Interviewer: The site centers on a tyrosine that protrudes from a target helix and meets two helices of the binder. The target is excinuclease ABC subunit C from an Oceanospirillaceae bacterium: MNTDINHIIVNGAQIAFNKMRRAQSFNARLYYYAEIGVYLEVSLSHGAGITAESHEQIDEIYKQATHFHMSENKRSRRVN
The starting design is an 87-residue minibinder: MKKKKKKIKKKLKKYLKKIEKMSSKNKDDKEVQRILNFFKKLLLLLLFLISNAEGEDGEDLEEWMEDFEALFAFIEKFIKKKKKKKK

Computed backbone of the complex, before any changes:
Amino acid sequence: MNTDINHIIVNGAQIAFNKMRRAQSFNARLYYYAEIGVYLEVSLSHGAGITAESHEQIDEIYKQATHFHMSENKRSRRVN
Amino acid sequence: MKKKKKKIKKKLKKYLKKIEKMSSKNKDDKEVQRILNFFKKLLLLLLFLISNAEGEDGEDLEEWMEDFEALFAFIEKFIKKKKKKKK
């Protein structure tokens, strides 16, 4: 399969974030949040054909995930 | 659920050994070490979540395991490809 590494990791991070947003529990949300972190760490590799653009996209996804995670944590504390 | 948790934990412990083996084979590559260390942390998080899973989390456990295994396969291929390029 001739799949571009940049497409693989950006798509992987996006899918993980989609699953994070649909998560019904803190545990599921936390797991997918951590998965995005793995894609971010991969995106920092040199010499693997990963572009700055792909890293920036994953970094943005991770920032949005962080905001979502913190926002959801605040909601849980206030309601219960 | 205890039987399913035990199977998954056993699988994850095998993956931990594989990660440690990949780490030892790539001691001279700081980027690989960083990636494997972070991935090991993901594995340890998954072990913690599975150990603390209650009630109806069983369906989530299987999906998490599938996603983890797919990610492991990707990381393994990525590291092998990166190692070849460095030589």
How do they fit together?

Designer: That tyrosine is the target's Y31. The binder's second and third helices lie across it and continue past the target's V38 and V42 to its loop around H46. Every structure and outcome here is a prediction, untested by experiment. Each trial is compared with the parent, the best design so far.

Interviewer: The binder's E31 rests against the target's S45 and H46 and hydrogen-bonds to H46. Should E31P be considered a gain-of-binding variant?

Designer: No, it is predicted to lose binding. Proline only grazes S45, and the binder's R34 loses its hydrogen bond to the backbone of target E41. Proline cannot replace glutamate's polar contacts and may also distort the helix.

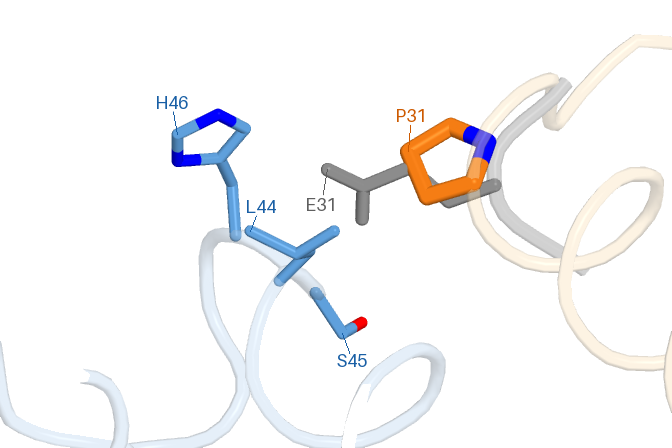
E31P beside target L44, S45 and H46, with the old side chain gray, the new one orange and target residues blue. In every panel, a dashed line is a polar contact in that particular model; some don't hold up in repeat predictions, and the text doesn't count them.

Interviewer: The binder's L46 lies against target Y31. Is the effect of L46V on affinity positive, negative or null?

Designer: Negative, in the model. Valine still touches Y31, but the binder's neighboring L42 loses contact with target Y31, E35 and V38. A short side chain that branches near the backbone may suit this helix poorly and shift its packing.

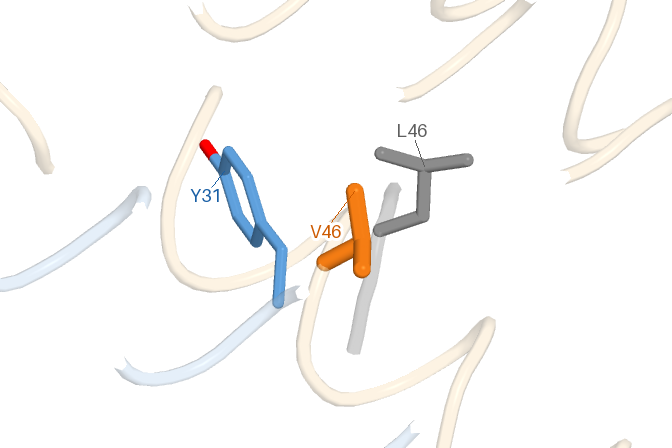
L46V beside target Y31.

Interviewer: The binder's D67 forms a salt bridge with target K19, hydrogen-bonds to Y32 and sits near E35. Is D67S good or bad news for binding?

Designer: Good news: predicted binding rises, and this becomes the parent. Serine hydrogen-bonds to E35. Trading repulsion between acids for a hydrogen bond apparently outweighs losing the K19 salt bridges from both D67 and the binder's E63.

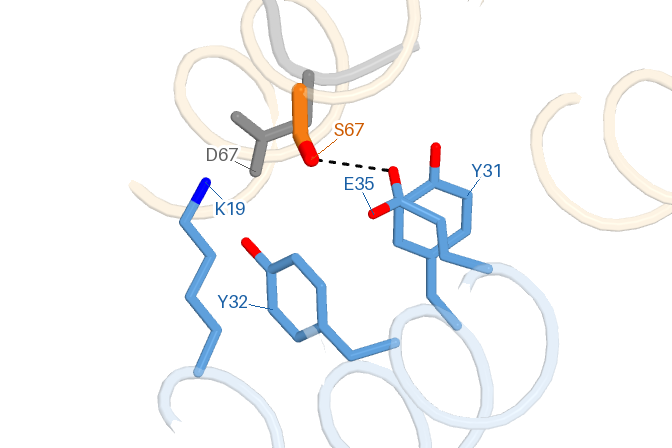
D67S among target K19, Y31, Y32 and E35.

Interviewer: The binder's I35 touches target V42, and its K85 hydrogen-bonds to the backbone of target G47. Briefly, what is the expected effect of I35Q with K85Y?

Designer: They are expected to diminish binding greatly. Glutamine trades V42 for a hydrogen bond to target S45, tyrosine finds no lasting contact, and the binder's F38 leaves target G37 and V38. Lost nonpolar packing could be responsible, but I cannot divide the blame between the replacements.

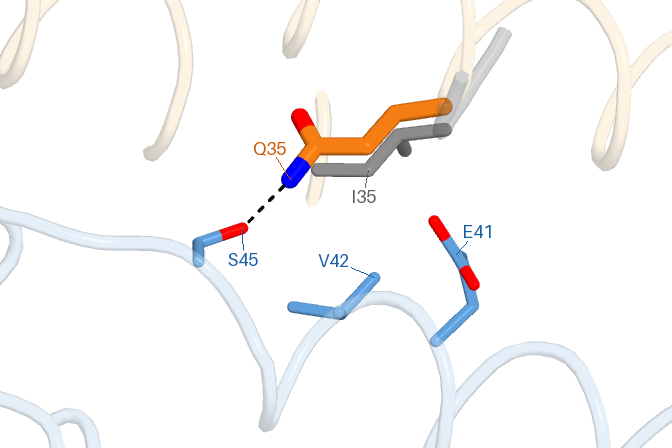
I35Q near target E41, V42 and S45.

Interviewer: The binder's W64 covers target N27, A28, Y31 and Y32, while its K80 has no stable contact. What would you expect W64M with K80E to do to binding strength?

Designer: Probably strengthen it, and both enter the parent. Methionine keeps A28, Y31 and Y32, and its backbone hydrogen-bonds to Y32. The binder's E56 gains a hydrogen bond to target S25, while E80 stays clear. Flexible methionine may fit more easily between the tyrosines, though the charge reversal could also contribute.

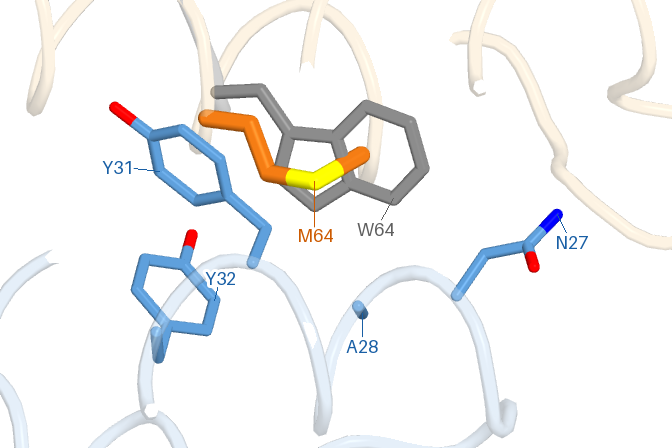
W64M against target N27, A28, Y31 and Y32.

Interviewer: The binder's F74 contacts target I5, I8, I9 and V42. Any binding benefit from F74V?

Designer: Yes, a predicted benefit, so it joins the parent. Valine touches I8 and target Y39. The binder's K77 now lies against I5 and I8, and the backbone of its F68 hydrogen-bonds to target E35. Removing the ring may let the third helix settle more comfortably.

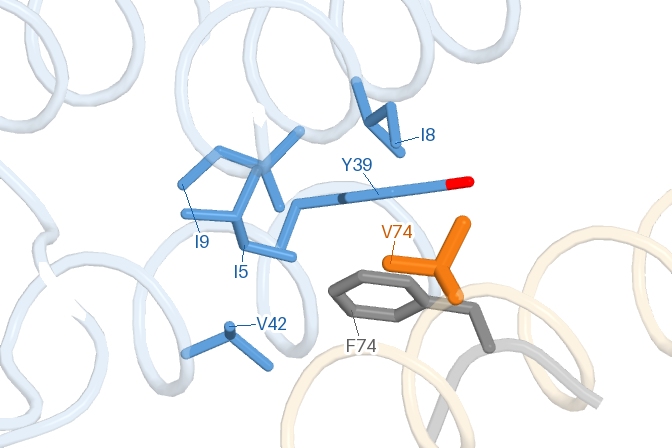
F74V among target I5, I8, I9, Y39 and V42.

Interviewer: In this parent, the binder's I35 touches target E41 and V42. Does I35T count as a gain-of-binding variant?

Designer: No, predicted binding is about the same, so the parent stays. Threonine merely brushes those residues and target S45. Its branched shape may be an adequate substitute, and full hydrophobic contact here seems dispensable.

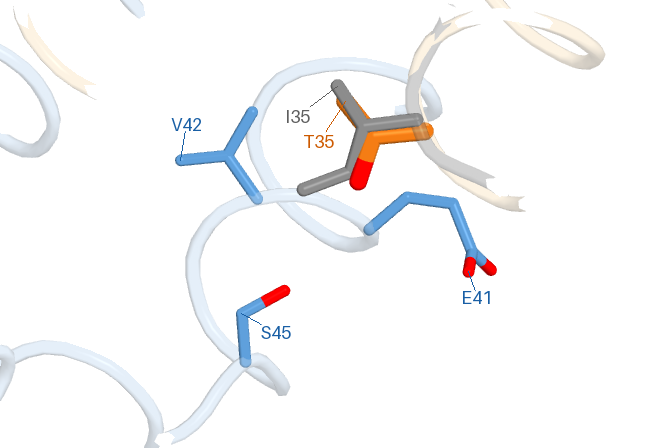
I35T near target E41, V42 and S45.

Interviewer: The binder's F38 now rests only on target E41, and its K85 has no persistent partner. Is F38Y with K85Q positive, negative or null for affinity?

Designer: Null, as predicted. Tyrosine keeps the E41 contact and glutamine reaches target A48. The added hydroxyl finds no partner, and a touch at the rim probably adds little.

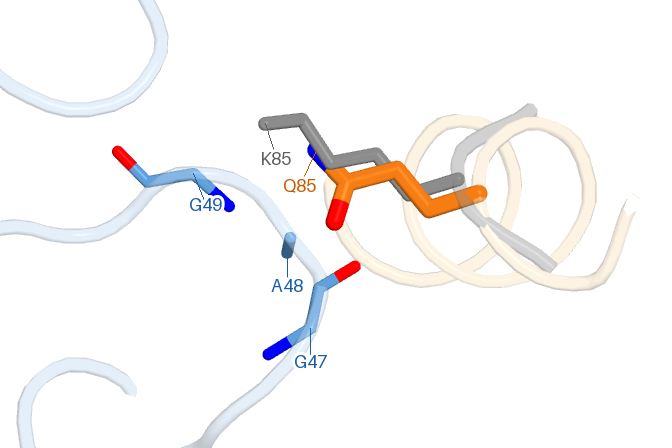
K85Q near target G47, A48 and G49.

Interviewer: The binder's E31 now touches just target S45, and its terminal K87 has no regular contact. Good or bad news from E31D with K87Q?

Designer: Neutral news for predicted binding. Aspartate keeps S45 and hydrogen-bonds to the backbone of target H46, while glutamine stays free. The binder's K77 and K81 lose contact with target I5 and A48, respectively, so small gains and losses may cancel.

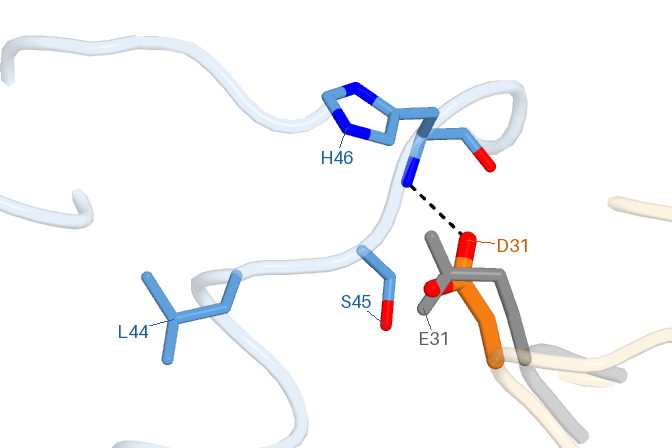
E31D beside target L44, S45 and H46.

Interviewer: The binder's K82 hydrogen-bonds to the backbone of target H46 and lies along G47 and A48. In short, what is expected of K82Q?

Designer: It is expected to have essentially no effect. Glutamine keeps that packing and hydrogen-bonds to the A48 backbone instead. The loop seems to accept either partner, with no need for a positive charge.

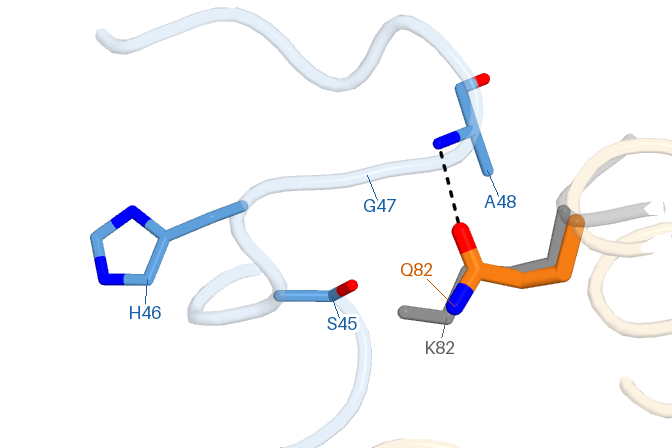
K82Q along target S45, H46, G47 and A48.

Interviewer: The binder's E63 leans on target K19. What would E63R do to binding strength, if anything?

Designer: Probably nothing. Arginine leaves K19 and only skims target Y32. The earlier salt bridge is already absent from the parent, which may be why reversing the charge costs so little.

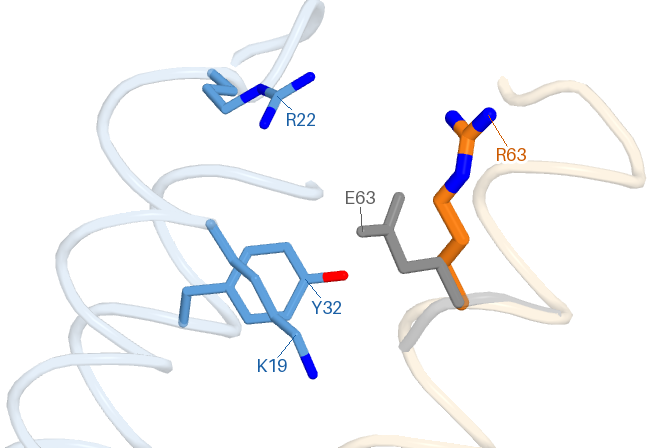
E63R near target K19, R22 and Y32.

Interviewer: Take the binder's E31, on target S45, and K82, on target H46 through A48. Any benefit from E31D with K82I?

Designer: No predicted benefit, and no harm. Aspartate again hydrogen-bonds to the H46 backbone, while isoleucine keeps only A48. One bond to the loop might be compensating for another, or neither may matter much.

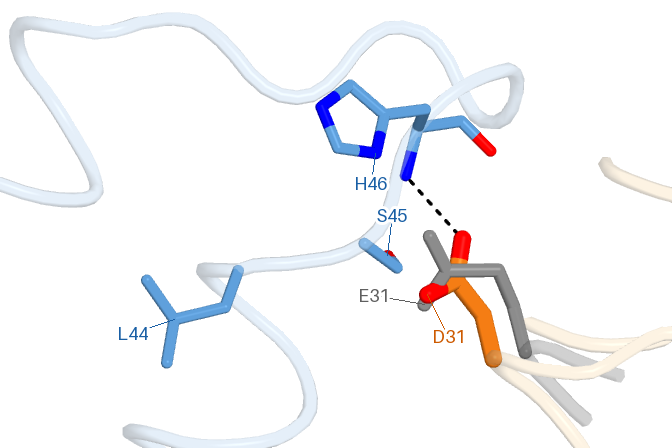
E31D next to target L44, S45 and H46.

Interviewer: The binder's F38 contacts target E41, with K82 still along the loop. Is F38A with K82I a gain-of-binding variant?

Designer: No, modelled binding is neutral. Alanine still touches E41, and isoleucine touches target A48. Nothing replaces lysine's hydrogen bond this time, which suggests that both it and the aromatic ring are expendable in this parent.

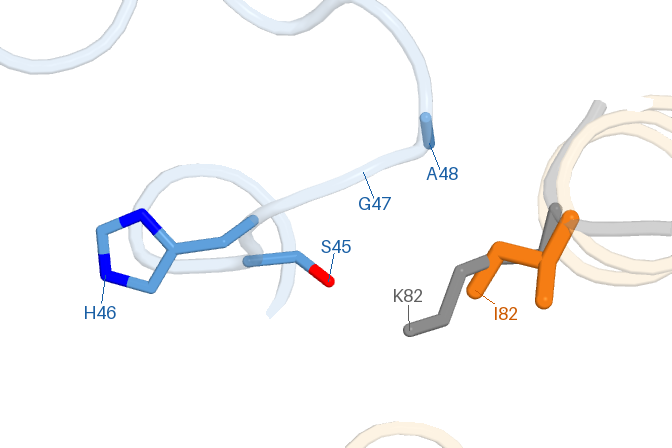
K82I along target S45, H46, G47 and A48.

Interviewer: The binder's E63 touches target K19, and K82 bonds to the target's H46 backbone. Is E63I with K82R positive, negative or null?

Designer: The computed effect is null. Isoleucine retains K19, and arginine retains the H46 bond and contact with A48. The binder's E31 and R34 gain hydrogen bonds to target S45, but such bonds at the edge probably gain little over bonds to water.

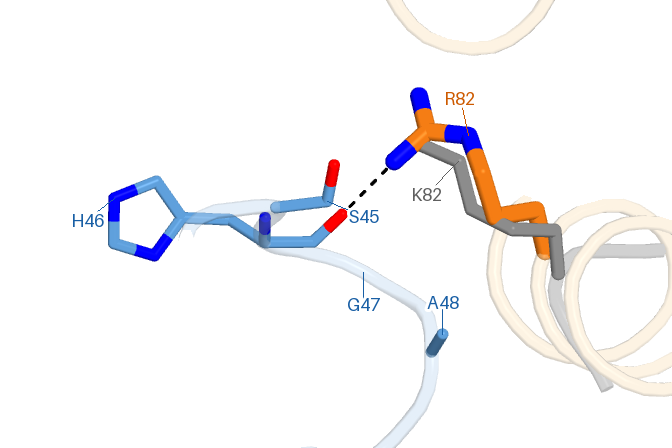
K82R along target S45, H46, G47 and A48.

Interviewer: The binder's F38 sits on target E41, and its F68 backbone bonds to target E35. What kind of news is F38Y with F68H?

Designer: Bad news: predicted binding suffers. Tyrosine keeps E41, while histidine hydrogen-bonds to target Y31 and the E35 bond disappears. F38Y is tolerated alongside K85Q, so I suspect histidine, perhaps too polar to replace phenylalanine here. It is never tried alone, and the contacts don't settle the cause.

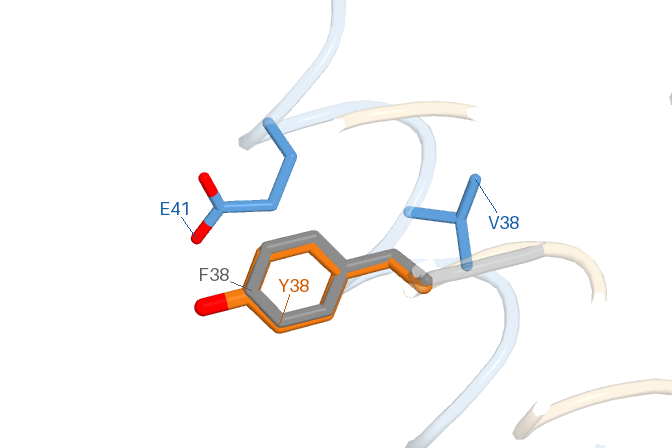
F38Y near target V38 and E41.

Interviewer: The binder's L46 still lies against target Y31. What is the expected effect of L46E?

Designer: Little or no effect on binding is expected. Glutamate keeps the Y31 contact, although the binder's F68 loses its bond to target E35. Given valine's result in an earlier parent, reach and compatibility with a helix may matter more here than hydrophobicity.

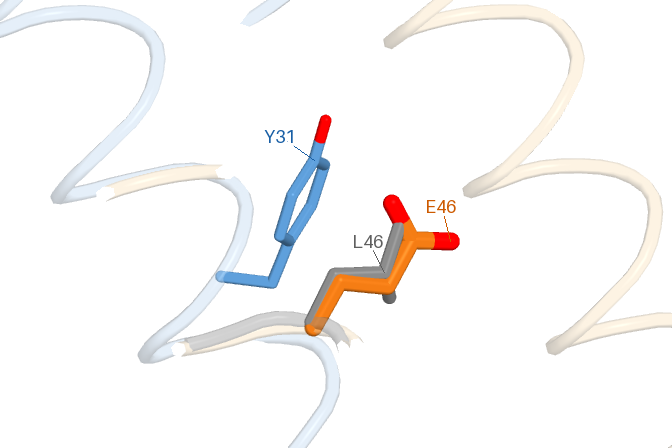
L46E beside target Y31.

Interviewer: Which design comes out best overall?

Designer: The one carrying D67S, W64M, K80E and F74V. It is predicted to be far better than the start, with a confidently modelled interface: MKKKKKKIKKKLKKYLKKIEKMSSKNKDDKEVQRILNFFKKLLLLLLFLISNAEGEDGEDLEEMMESFEALFAVIEKFIEKKKKKKK

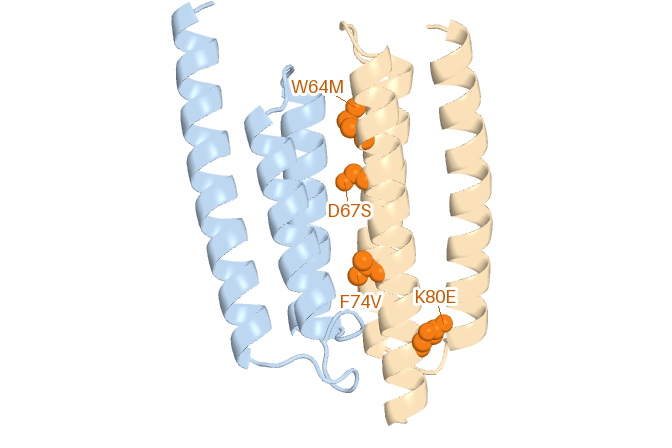
The final complex, with the target pale blue, the binder pale orange and side chains that differ from the start as orange spheres.

Interviewer: What does this target want from a binder?

Designer: The predictions favor nonpolar packing along its helices. The binder's L42 covers target Y31, A34, E35 and V38, its L71 meets V38 and Y39, and its F78 meets V42 and the loop, though none of these is varied. On the binder's third helix, they favor a small, neutral hydrogen-bonding residue at 67 facing target E35, and a compact hydrophobic one at 74. Methionine at 64, tried only with K80E, and phenylalanine at 68 are worth keeping. Position 46 seems to need enough reach toward target Y31, while binder positions 38, 63 and 82 tolerate varied side chains without improvement.

They disfavor proline at 31, valine at 46, an acid at 67 and a bulky ring at 74, along with the pairs I35Q with K85Y and F38Y with F68H.